# Fitting a nanobody to a SnoaL-like domain

The surface this nanobody covers on its target, a SnoaL-like domain-containing protein from Actinomycetes, centers on a loop carrying leucine, proline, phenylalanine and arginine in succession. A helix and several strand residues lie alongside it.

Target sequence: MSTDIKNKVLTCLELSGKGDFDALAPLLREDYVDHGLPFRTSTRAEWIAVARELPFPEMQIDIRRLVAEGDYVTMLSRRRLPTAGLDIAVADVFRLQDGLIAERWEVVEPVPDADAPDPVAGL

Starting nanobody: QWQLVESGGGLVQAGGSLRLSCTASGFTVSLVTMGWYRQTAGNEREWVAFITFFGLLLYADSVKGRFTISRDNAKNTVYLQMNSLKPEDTAVYYCAADDQARDKLSWGQGTPVTVSS

A model of the two together, with the target as the first chain:
């Protein structure tokens, strides 16, 4: 059911925002691959080691669309990190396998100033 | 083909400073996420600092407040300013670039840094 894999992705996001990577780890396959920036990783352990030191708890995430088709979940969001002046639109694609998150890609579009058009408007 | 050439390593006493440089060819540094890793003998490389193509600066907890990453687009060069150096910072430092077309990181040759107590 597409709701189950969407909820898995949402739970992963929630746990990363809390900094609870011990609870997050079992949601990922051991062979989890992350193609996203800043660090390409090829295992769950590698990704967790990096992710613990990233500013996920400070990141403001506004989810505009969450869509599941087959084994894939696509999330479109606007993300801000005010302390760093960061404002980006992000498309995340997650692949699920055996009920766990197996792989992730991202596409990032910078928003150069507060008055710039929202790349994900109307979603 | 992408090339990354590090320089600026050396021997320094604890509390001292060094500035590492990474000059790139084959690509434009402002269009690529770039950064620094370091490696001690018998261990895997560990990340130190990154500058993303969209301008986000990221630092490992062990170096926050002491190290600063920056880039000079005119010289196609990324820098790592290392202040308040500790013996634990002793490592070979590698410049890295995210080669998205080849789905891998591209690496420089490494520049050794030794921090004496």
């Amino acid at each position: 059911m597409s709701t189950d894999i969407k909820n898995k992705v949402l739970t992963c996001l929630e746990l990363s925002g809390k900094g609870d990577f011990d609870a997050l780890a079992p949601l990922l396959r051991e062979d989890y691959v992350d193609h996203g920036l800043p660090f390409r990783t090829s295992t769950r352990a590698e990704w967790i080691a990096v992710a613990r030191e990233l500013p996920f708890p400070e990141m403001q995430i506004d989810i505009r669309r969450l869509v599941a088709e087959g084994d894939y979940v696509t999330m479109l969001s606007r993300r801000r990190l005010p302390t760093a002046g960061l404002d980006i639109a992000v498309a995340d694609v997650f692949r699920l396998q055996d009920g766990l998150i197996a792989e992730r890609w991202e596409v990032v579009e910078p928003v150069p100033d507060a008055d710039a058009p929202d790349p994900v408007a109307g979603l | 083909q992408w090339q990354l050439v590090e320089s600026g390593g050396g021997l320094v006493q604890a509390g001292g400073s060094l500035r590492l440089s990474c000059t790139a060819s084959g690509f434009t540094v402002s269009l690529v996420t770039m950064g620094w890793y370091r490696q001690t003998a018998g261990n895997e490389r560990e990340w130190v600092a990154f500058i993303t193509f969209f301008g986000l600066l990221l630092y490992a907890d062990s170096v926050k407040g002491r190290f600063t990453i920056s880039r000079d687009n005119a010289k196609n060069t990324v820098y790592l300013q290392m202040n308040s150096l500790k013996p634990e910072d002793t490592a070979v430092y590698y410049c890295a670039a995210d080669d998205q077309a080849r789905d891998k990181l591209s690496w420089g040759q490494g520049t050794p840094v030794t921090v004496s107590s």

All structures and outcomes here are computed predictions, not measurements.

Initially, binder T33 and F50 rest on the target's L37–R40 loop, while binder D98 and D103 form salt bridges to target R40. The nanobody's F54 covers target L86, I88, V108 and P110, and its framework W47 meets the helix at target V50 and E53. Below, target residues are always labeled as such, and all others are the binder's. Each round is compared with the baseline, the best design up to that point.

## CDR3 and CDR2 around the target loop

Round 1 introduces L31D+L105K. Our model suggests that the pair greatly enhances recognition of the target, and it becomes the baseline. Position 31 makes no lasting contact as either residue. L105 makes none either, but K105 lies against target F39 and R40 and hydrogen-bonds to the arginine's backbone. T33 and W47 gain hydrogen bonds to the backbone of target P38 and A49, respectively, although D103 loses its bond to target H35. The new contacts at 105 are a plausible cause, but this round does not separate the substitutions.

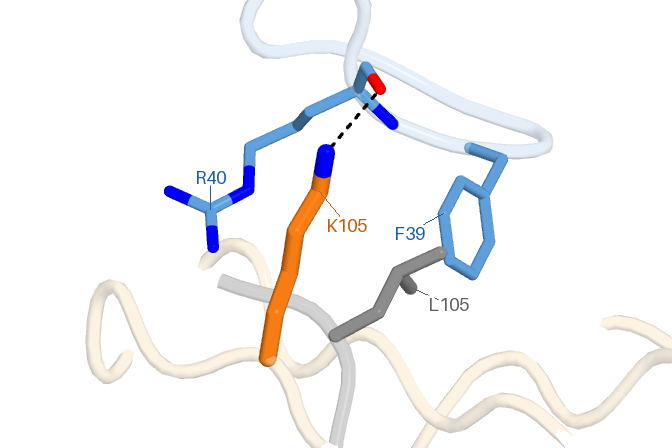
L105K beside target F39 and R40, with the old side chain gray, the new one orange and target residues blue. The close-ups each come from a single predicted structure, whose polar contacts are dashed; the text counts only contacts that most of the models share.

Round 2 tries F53N+L58H, which seems strongly unfavorable to predicted binding when placed in the baseline. Beforehand, F53 touches target P110, and L58 sits among target P38, L54 and P55. The variant cannot be placed reliably, so its contacts are unknown. Polar side chains probably suit these nonpolar neighbors poorly, though either substitution could be responsible.

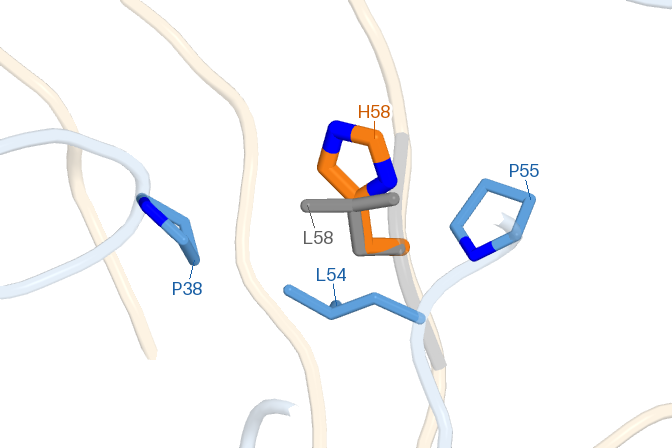
L58H near target P38, L54 and P55, with the variant overlaid on the earlier design's pose.

In round 3, what R102N+K105L does to modelled binding is reduce it sharply. Position 102 has no steady partner before or after. Restoring leucine at 105 removes that position's contacts with target F39 and R40, and the backbone bonds recently gained by T33 and W47 disappear too. Since D31 is still present, it appears unable to sustain those interactions alone.

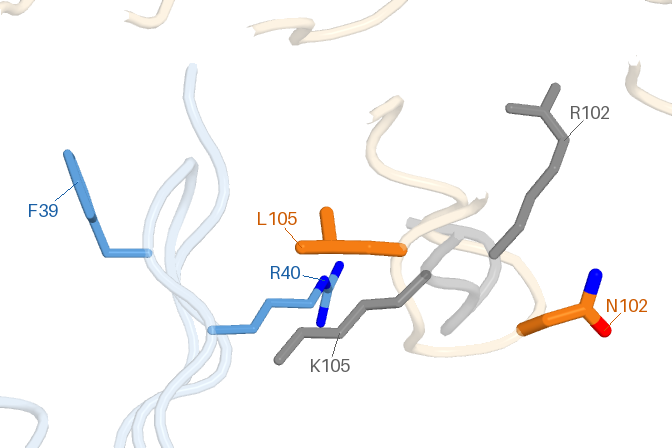
K105L and R102N, shown with target F39 and R40.

Round 4, L56F+K105T, brings a predicted affinity gain, and both substitutions are carried forward. The phenylalanine keeps leucine's contact with target L86 and extends to target A84. T105 stays on target F39 but gives up target R40, while T33 shifts from target P38 to target F39. Broader coverage by the ring may explain the gain, although its share is not isolated. A positive charge at 105 looks dispensable.

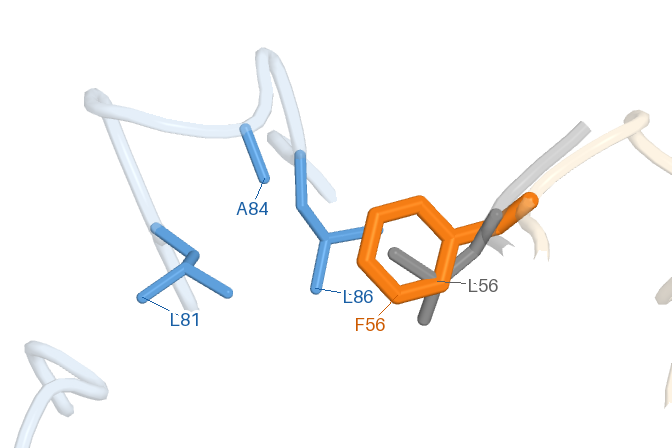
L56F next to target L81, A84 and L86.

## CDR2's nonpolar face and the edge of CDR3

Round 5 makes the single substitution F54M, and the model suggests that it severely hinders recognition. F54 spans target L37 in the loop and target L86, I88, V108 and P110 on the strands. With methionine, no convincing complex emerges. Both residues are hydrophobic, so the likely difference is shape: a flat, rigid ring can cover a broad patch that a thin, flexible chain cannot.

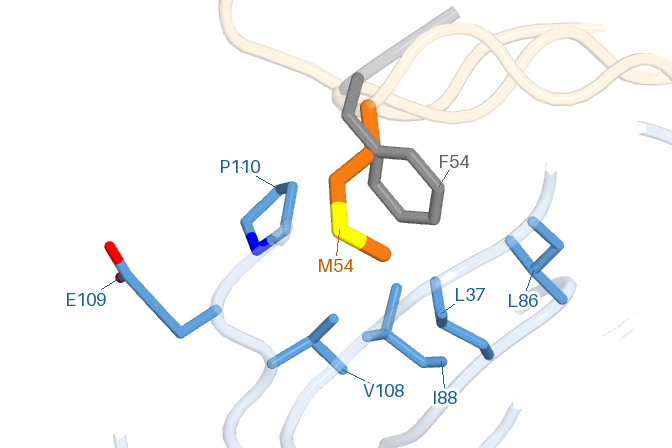
F54M superimposed on the earlier design's pose, among target L37, L86, I88, V108, E109 and P110.

Round 6 places R102N alone in the baseline, where it seems inconsequential for predicted binding and is not kept. Neither side chain engages the target steadily, although T33 regains its bond to the backbone of target P38. The baseline has changed since round 3, but this result points to K105L as the cause of that earlier loss.

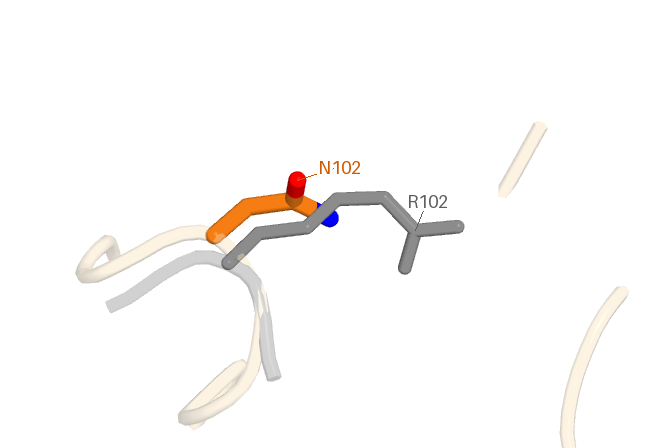
R102N, with no target residue near enough to be drawn.

The effect of F56A+L58M in round 7 is to reduce computed binding substantially. Alanine still touches target L86 but no longer reaches target A84. Where L58 rests on target P38 and L54, methionine only grazes target L54, A84 and L86. A new main-chain hydrogen bond between L57 and target A84 apparently cannot make up for the thinner packing at the two positions.

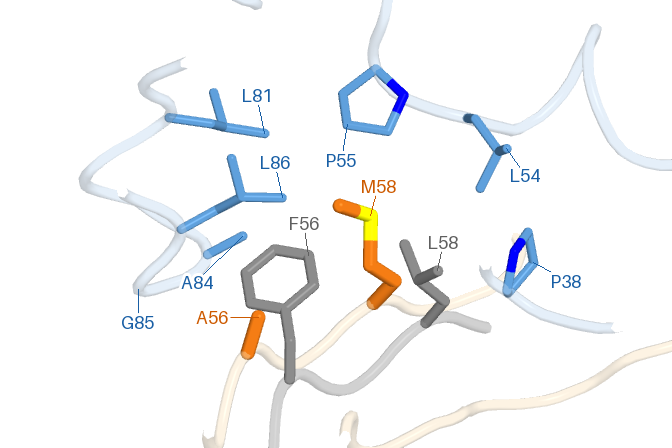
F56A and L58M with target P38, L54, P55, L81, A84, G85 and L86.

Round 8, F56W, yields a gain in predicted affinity and becomes the baseline. Tryptophan holds on to target L86 and trades target A84 for target P55 and M59. Elsewhere, T33 recovers its bond to target P38, and T52 loosens from target L37. This substitution stands alone, so it earns the credit, probably because the larger indole reaches nonpolar surface that phenylalanine misses. The T33 bond is a less likely explanation, since it also appears in round 6 without benefit.

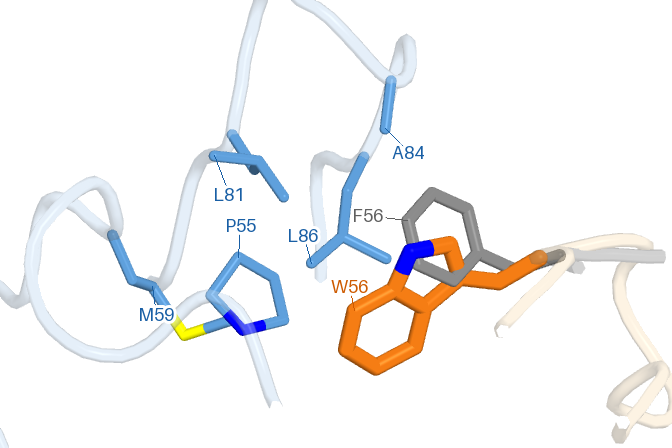
F56W among target P55, M59, L81, A84 and L86.

## Around target P38, F39 and R40

Round 9 combines F50R+L58M, which our model suggests greatly hinders recognition. F50 lies against target P38, F39 and V50, with L58 nearby on target P38 and L54. The variant has no dependable binding geometry. Burying arginine's charge among these nonpolar groups would probably be costly, but L58M, also present in round 7, may contribute.

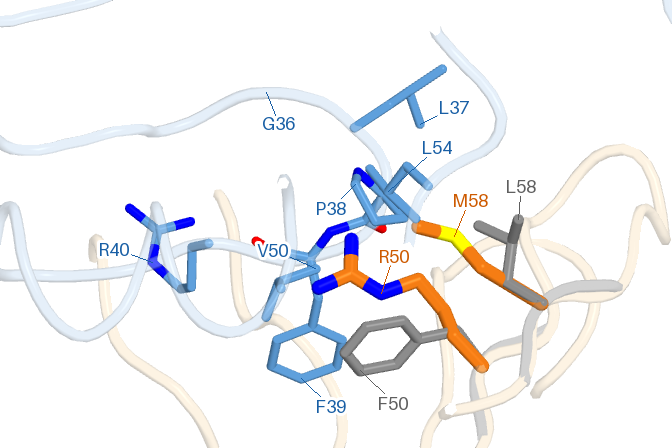
F50R and L58M laid onto the earlier design's pose, with target G36, L37, P38, F39, R40, V50 and L54.

In round 10, T33R+Y59N appears highly unfavorable to modelled binding. T33 hydrogen-bonds to the backbone of target P38 and touches target F39, whereas Y59 has no consistent contact. The variant's position is too uncertain to compare interactions. A long arginine may not fit where a small threonine meets the loop, though an indirect effect from position 59 remains possible.

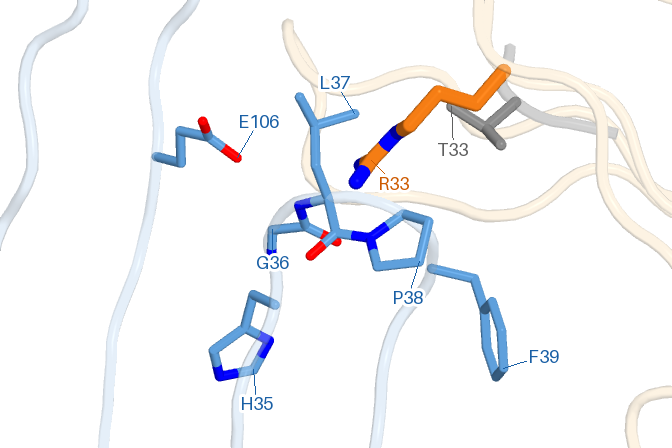
T33R beside target H35, G36, L37, P38, F39 and E106.

What D98E+D99T does in round 11 is cut predicted binding steeply. D98 contacts target F39 and holds target R40 through both a salt bridge and a hydrogen bond to its backbone, while D99 merely brushes that arginine. No trustworthy arrangement is found for the variant. Glutamate keeps the charge, but its extra methylene could misplace the carboxylate. Losing the neighboring negative charge at 99 could also matter.

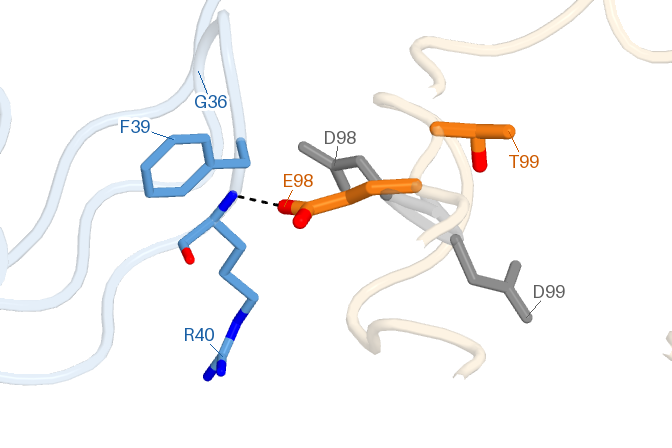
D98E and D99T near target G36, F39 and R40.

Round 12, A97F+K104Q, leads to a large loss of predicted affinity. Before and after, position 97 only skims target F39 and position 104 only skims target R40. The changes show up next door: A96 and D98 lose contact with target F39, and D98 loses its bond to the backbone of target R40. One or both substitutions may disturb the shape of CDR3, outweighing a new contact between W56 and target L81.

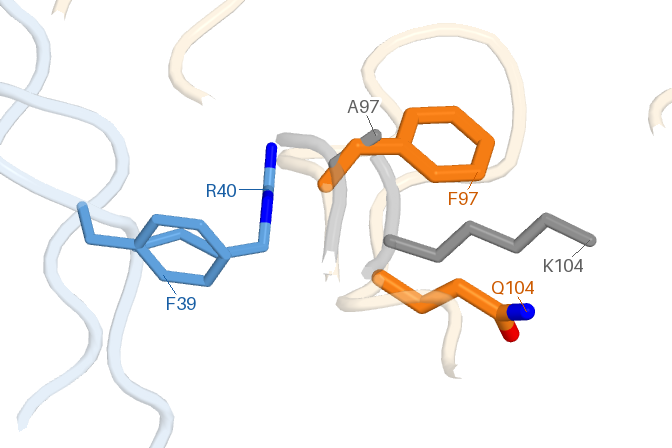
A97F and K104Q with target F39 and R40.

For round 13, the model suggests that A97L+D98Y strongly hinders recognition. L97 finds no stable partner. Y98 lies against target L37, F39 and R40 and bonds to the backbone of target H35, and Q100 picks up contacts as well. However, the salt bridge from position 98 is gone, along with the bonds from T33 and W47 to the target backbone. The added aromatic surface seems a poor exchange for these polar interactions.

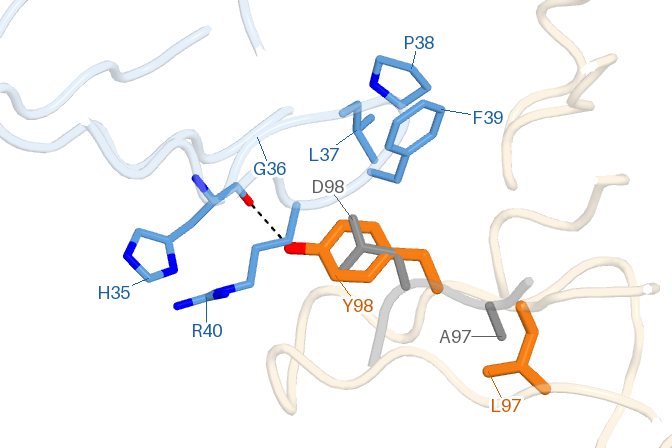
A97L and D98Y alongside target H35, G36, L37, P38, F39 and R40.

Round 14 puts F50L into the baseline, and it looks very unfavorable to predicted binding. The ring being replaced contacts target P38, F39 and V50, and the leucine variant cannot be positioned with confidence. Unlike round 9, this isolates position 50 and adds no charge. The site therefore probably needs the size or flat face of an aromatic ring, a common partner for both proline and phenylalanine.

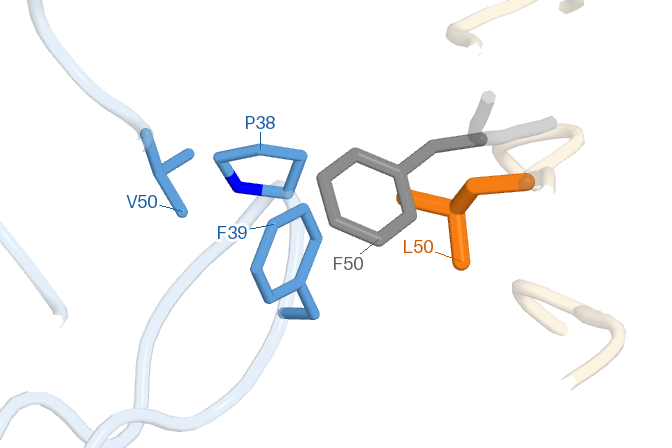
F50L beside target P38, F39 and V50.

In round 15, the effect of T33V+Y59R is to lower computed binding greatly. Valine resembles threonine in size and branching but lacks a hydroxyl, so it may forfeit the bond to target P38. That is an inference, since no reliable complex is available. Y59 has no steady contact, yet it changes in both rounds that alter T33, so the blame cannot be assigned to T33V alone.

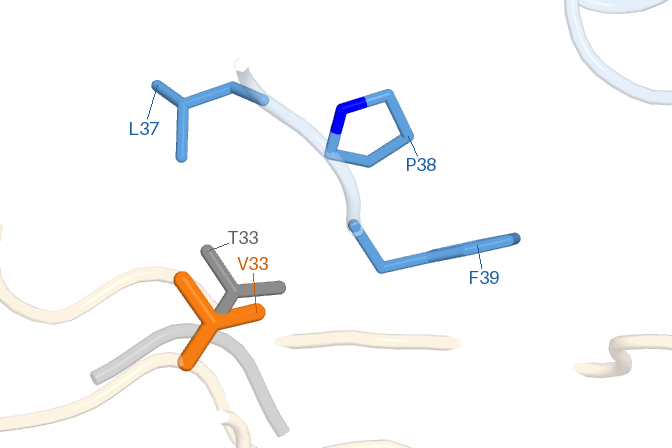
T33V with target L37, P38 and F39.

## The tip of CDR2

Round 16, F53I+K104G, gives a large predicted affinity loss. F53 only lightly touches target V108 and P110, and isoleucine makes no lasting contact. Position 104 remains at the fringe of target R40. More telling, F54 comes away from target L86 and I88, and W56 from target P55, while T52 and W56 gain contacts on the target loop. F53 may help orient its aromatic neighbors, although a flexible glycine in CDR3 could also play a part.

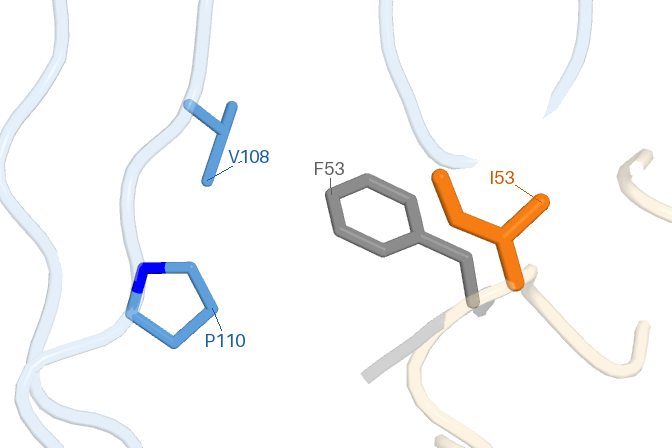
F53I near target V108 and P110.

In round 17, what T52I does to modelled binding is essentially nothing, so the baseline keeps threonine. Isoleucine turns a glancing approach to target L37 and P38 into close packing. Meanwhile, F54 loses target V108 and W56 loses target M59, so the gains and losses may cancel.

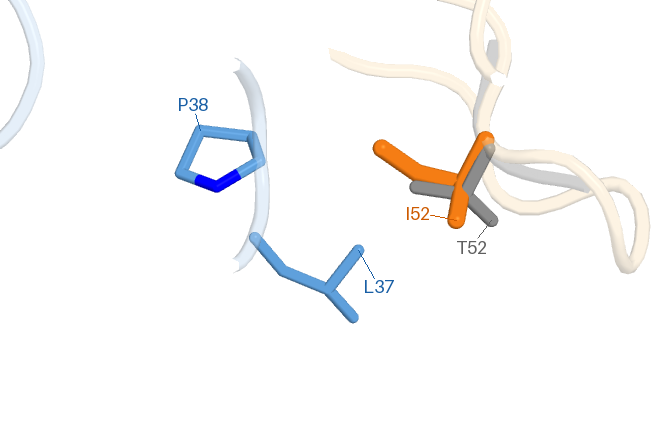
T52I next to target L37 and P38.

## The interface as a whole

The best design overall is L31D+L56W+L105T relative to the start, and it is predicted to bind far better than the starting nanobody, with a confidently modelled interface.

Final nanobody: QWQLVESGGGLVQAGGSLRLSCTASGFTVSDVTMGWYRQTAGNEREWVAFITFFGWLLYADSVKGRFTISRDNAKNTVYLQMNSLKPEDTAVYYCAADDQARDKTSWGQGTPVTVSS

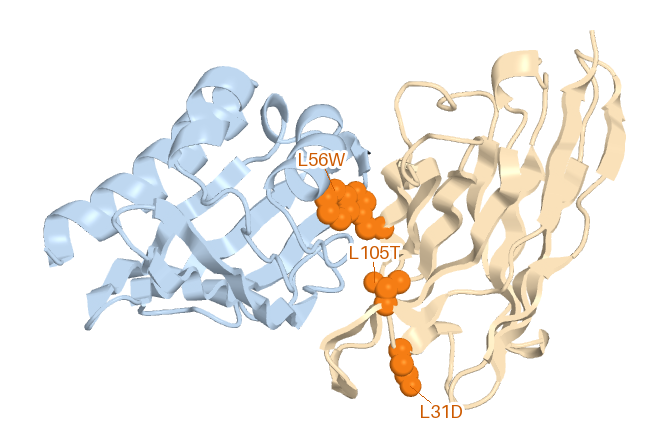
The whole final complex, with the target pale blue, the binder pale orange and side chains that differ from the start as orange spheres.

The predictions favor an aromatic CDR2: F50 against target P38, F39 and V50, F54 across the strands, and tryptophan at 56 reaching target P55, M59 and L86. These positions have the clearest support, because each is tested alone. L58 adds nonpolar packing beside them, and W47, which is never varied, rests on the helix.

Along the target loop, the favored design surrounds target F39 with T33, Y37, F50, A96, D98 and T105, and pairs target R40 with acidic D98 and D103. Paired substitutions suggest, less firmly, keeping a small hydroxyl-bearing residue at 33, aspartate at 98 and a residue at 105 that meets the loop, such as threonine or lysine.

The predictions argue against replacing the rings at 50 and 54 with nonaromatic side chains and, more tentatively, against polar residues on CDR2's nonpolar face or extra bulk at 97. Positions 52 and 102 tolerate the substitutions tried, but a residue with little direct contact may still support the neighbors that carry the interface.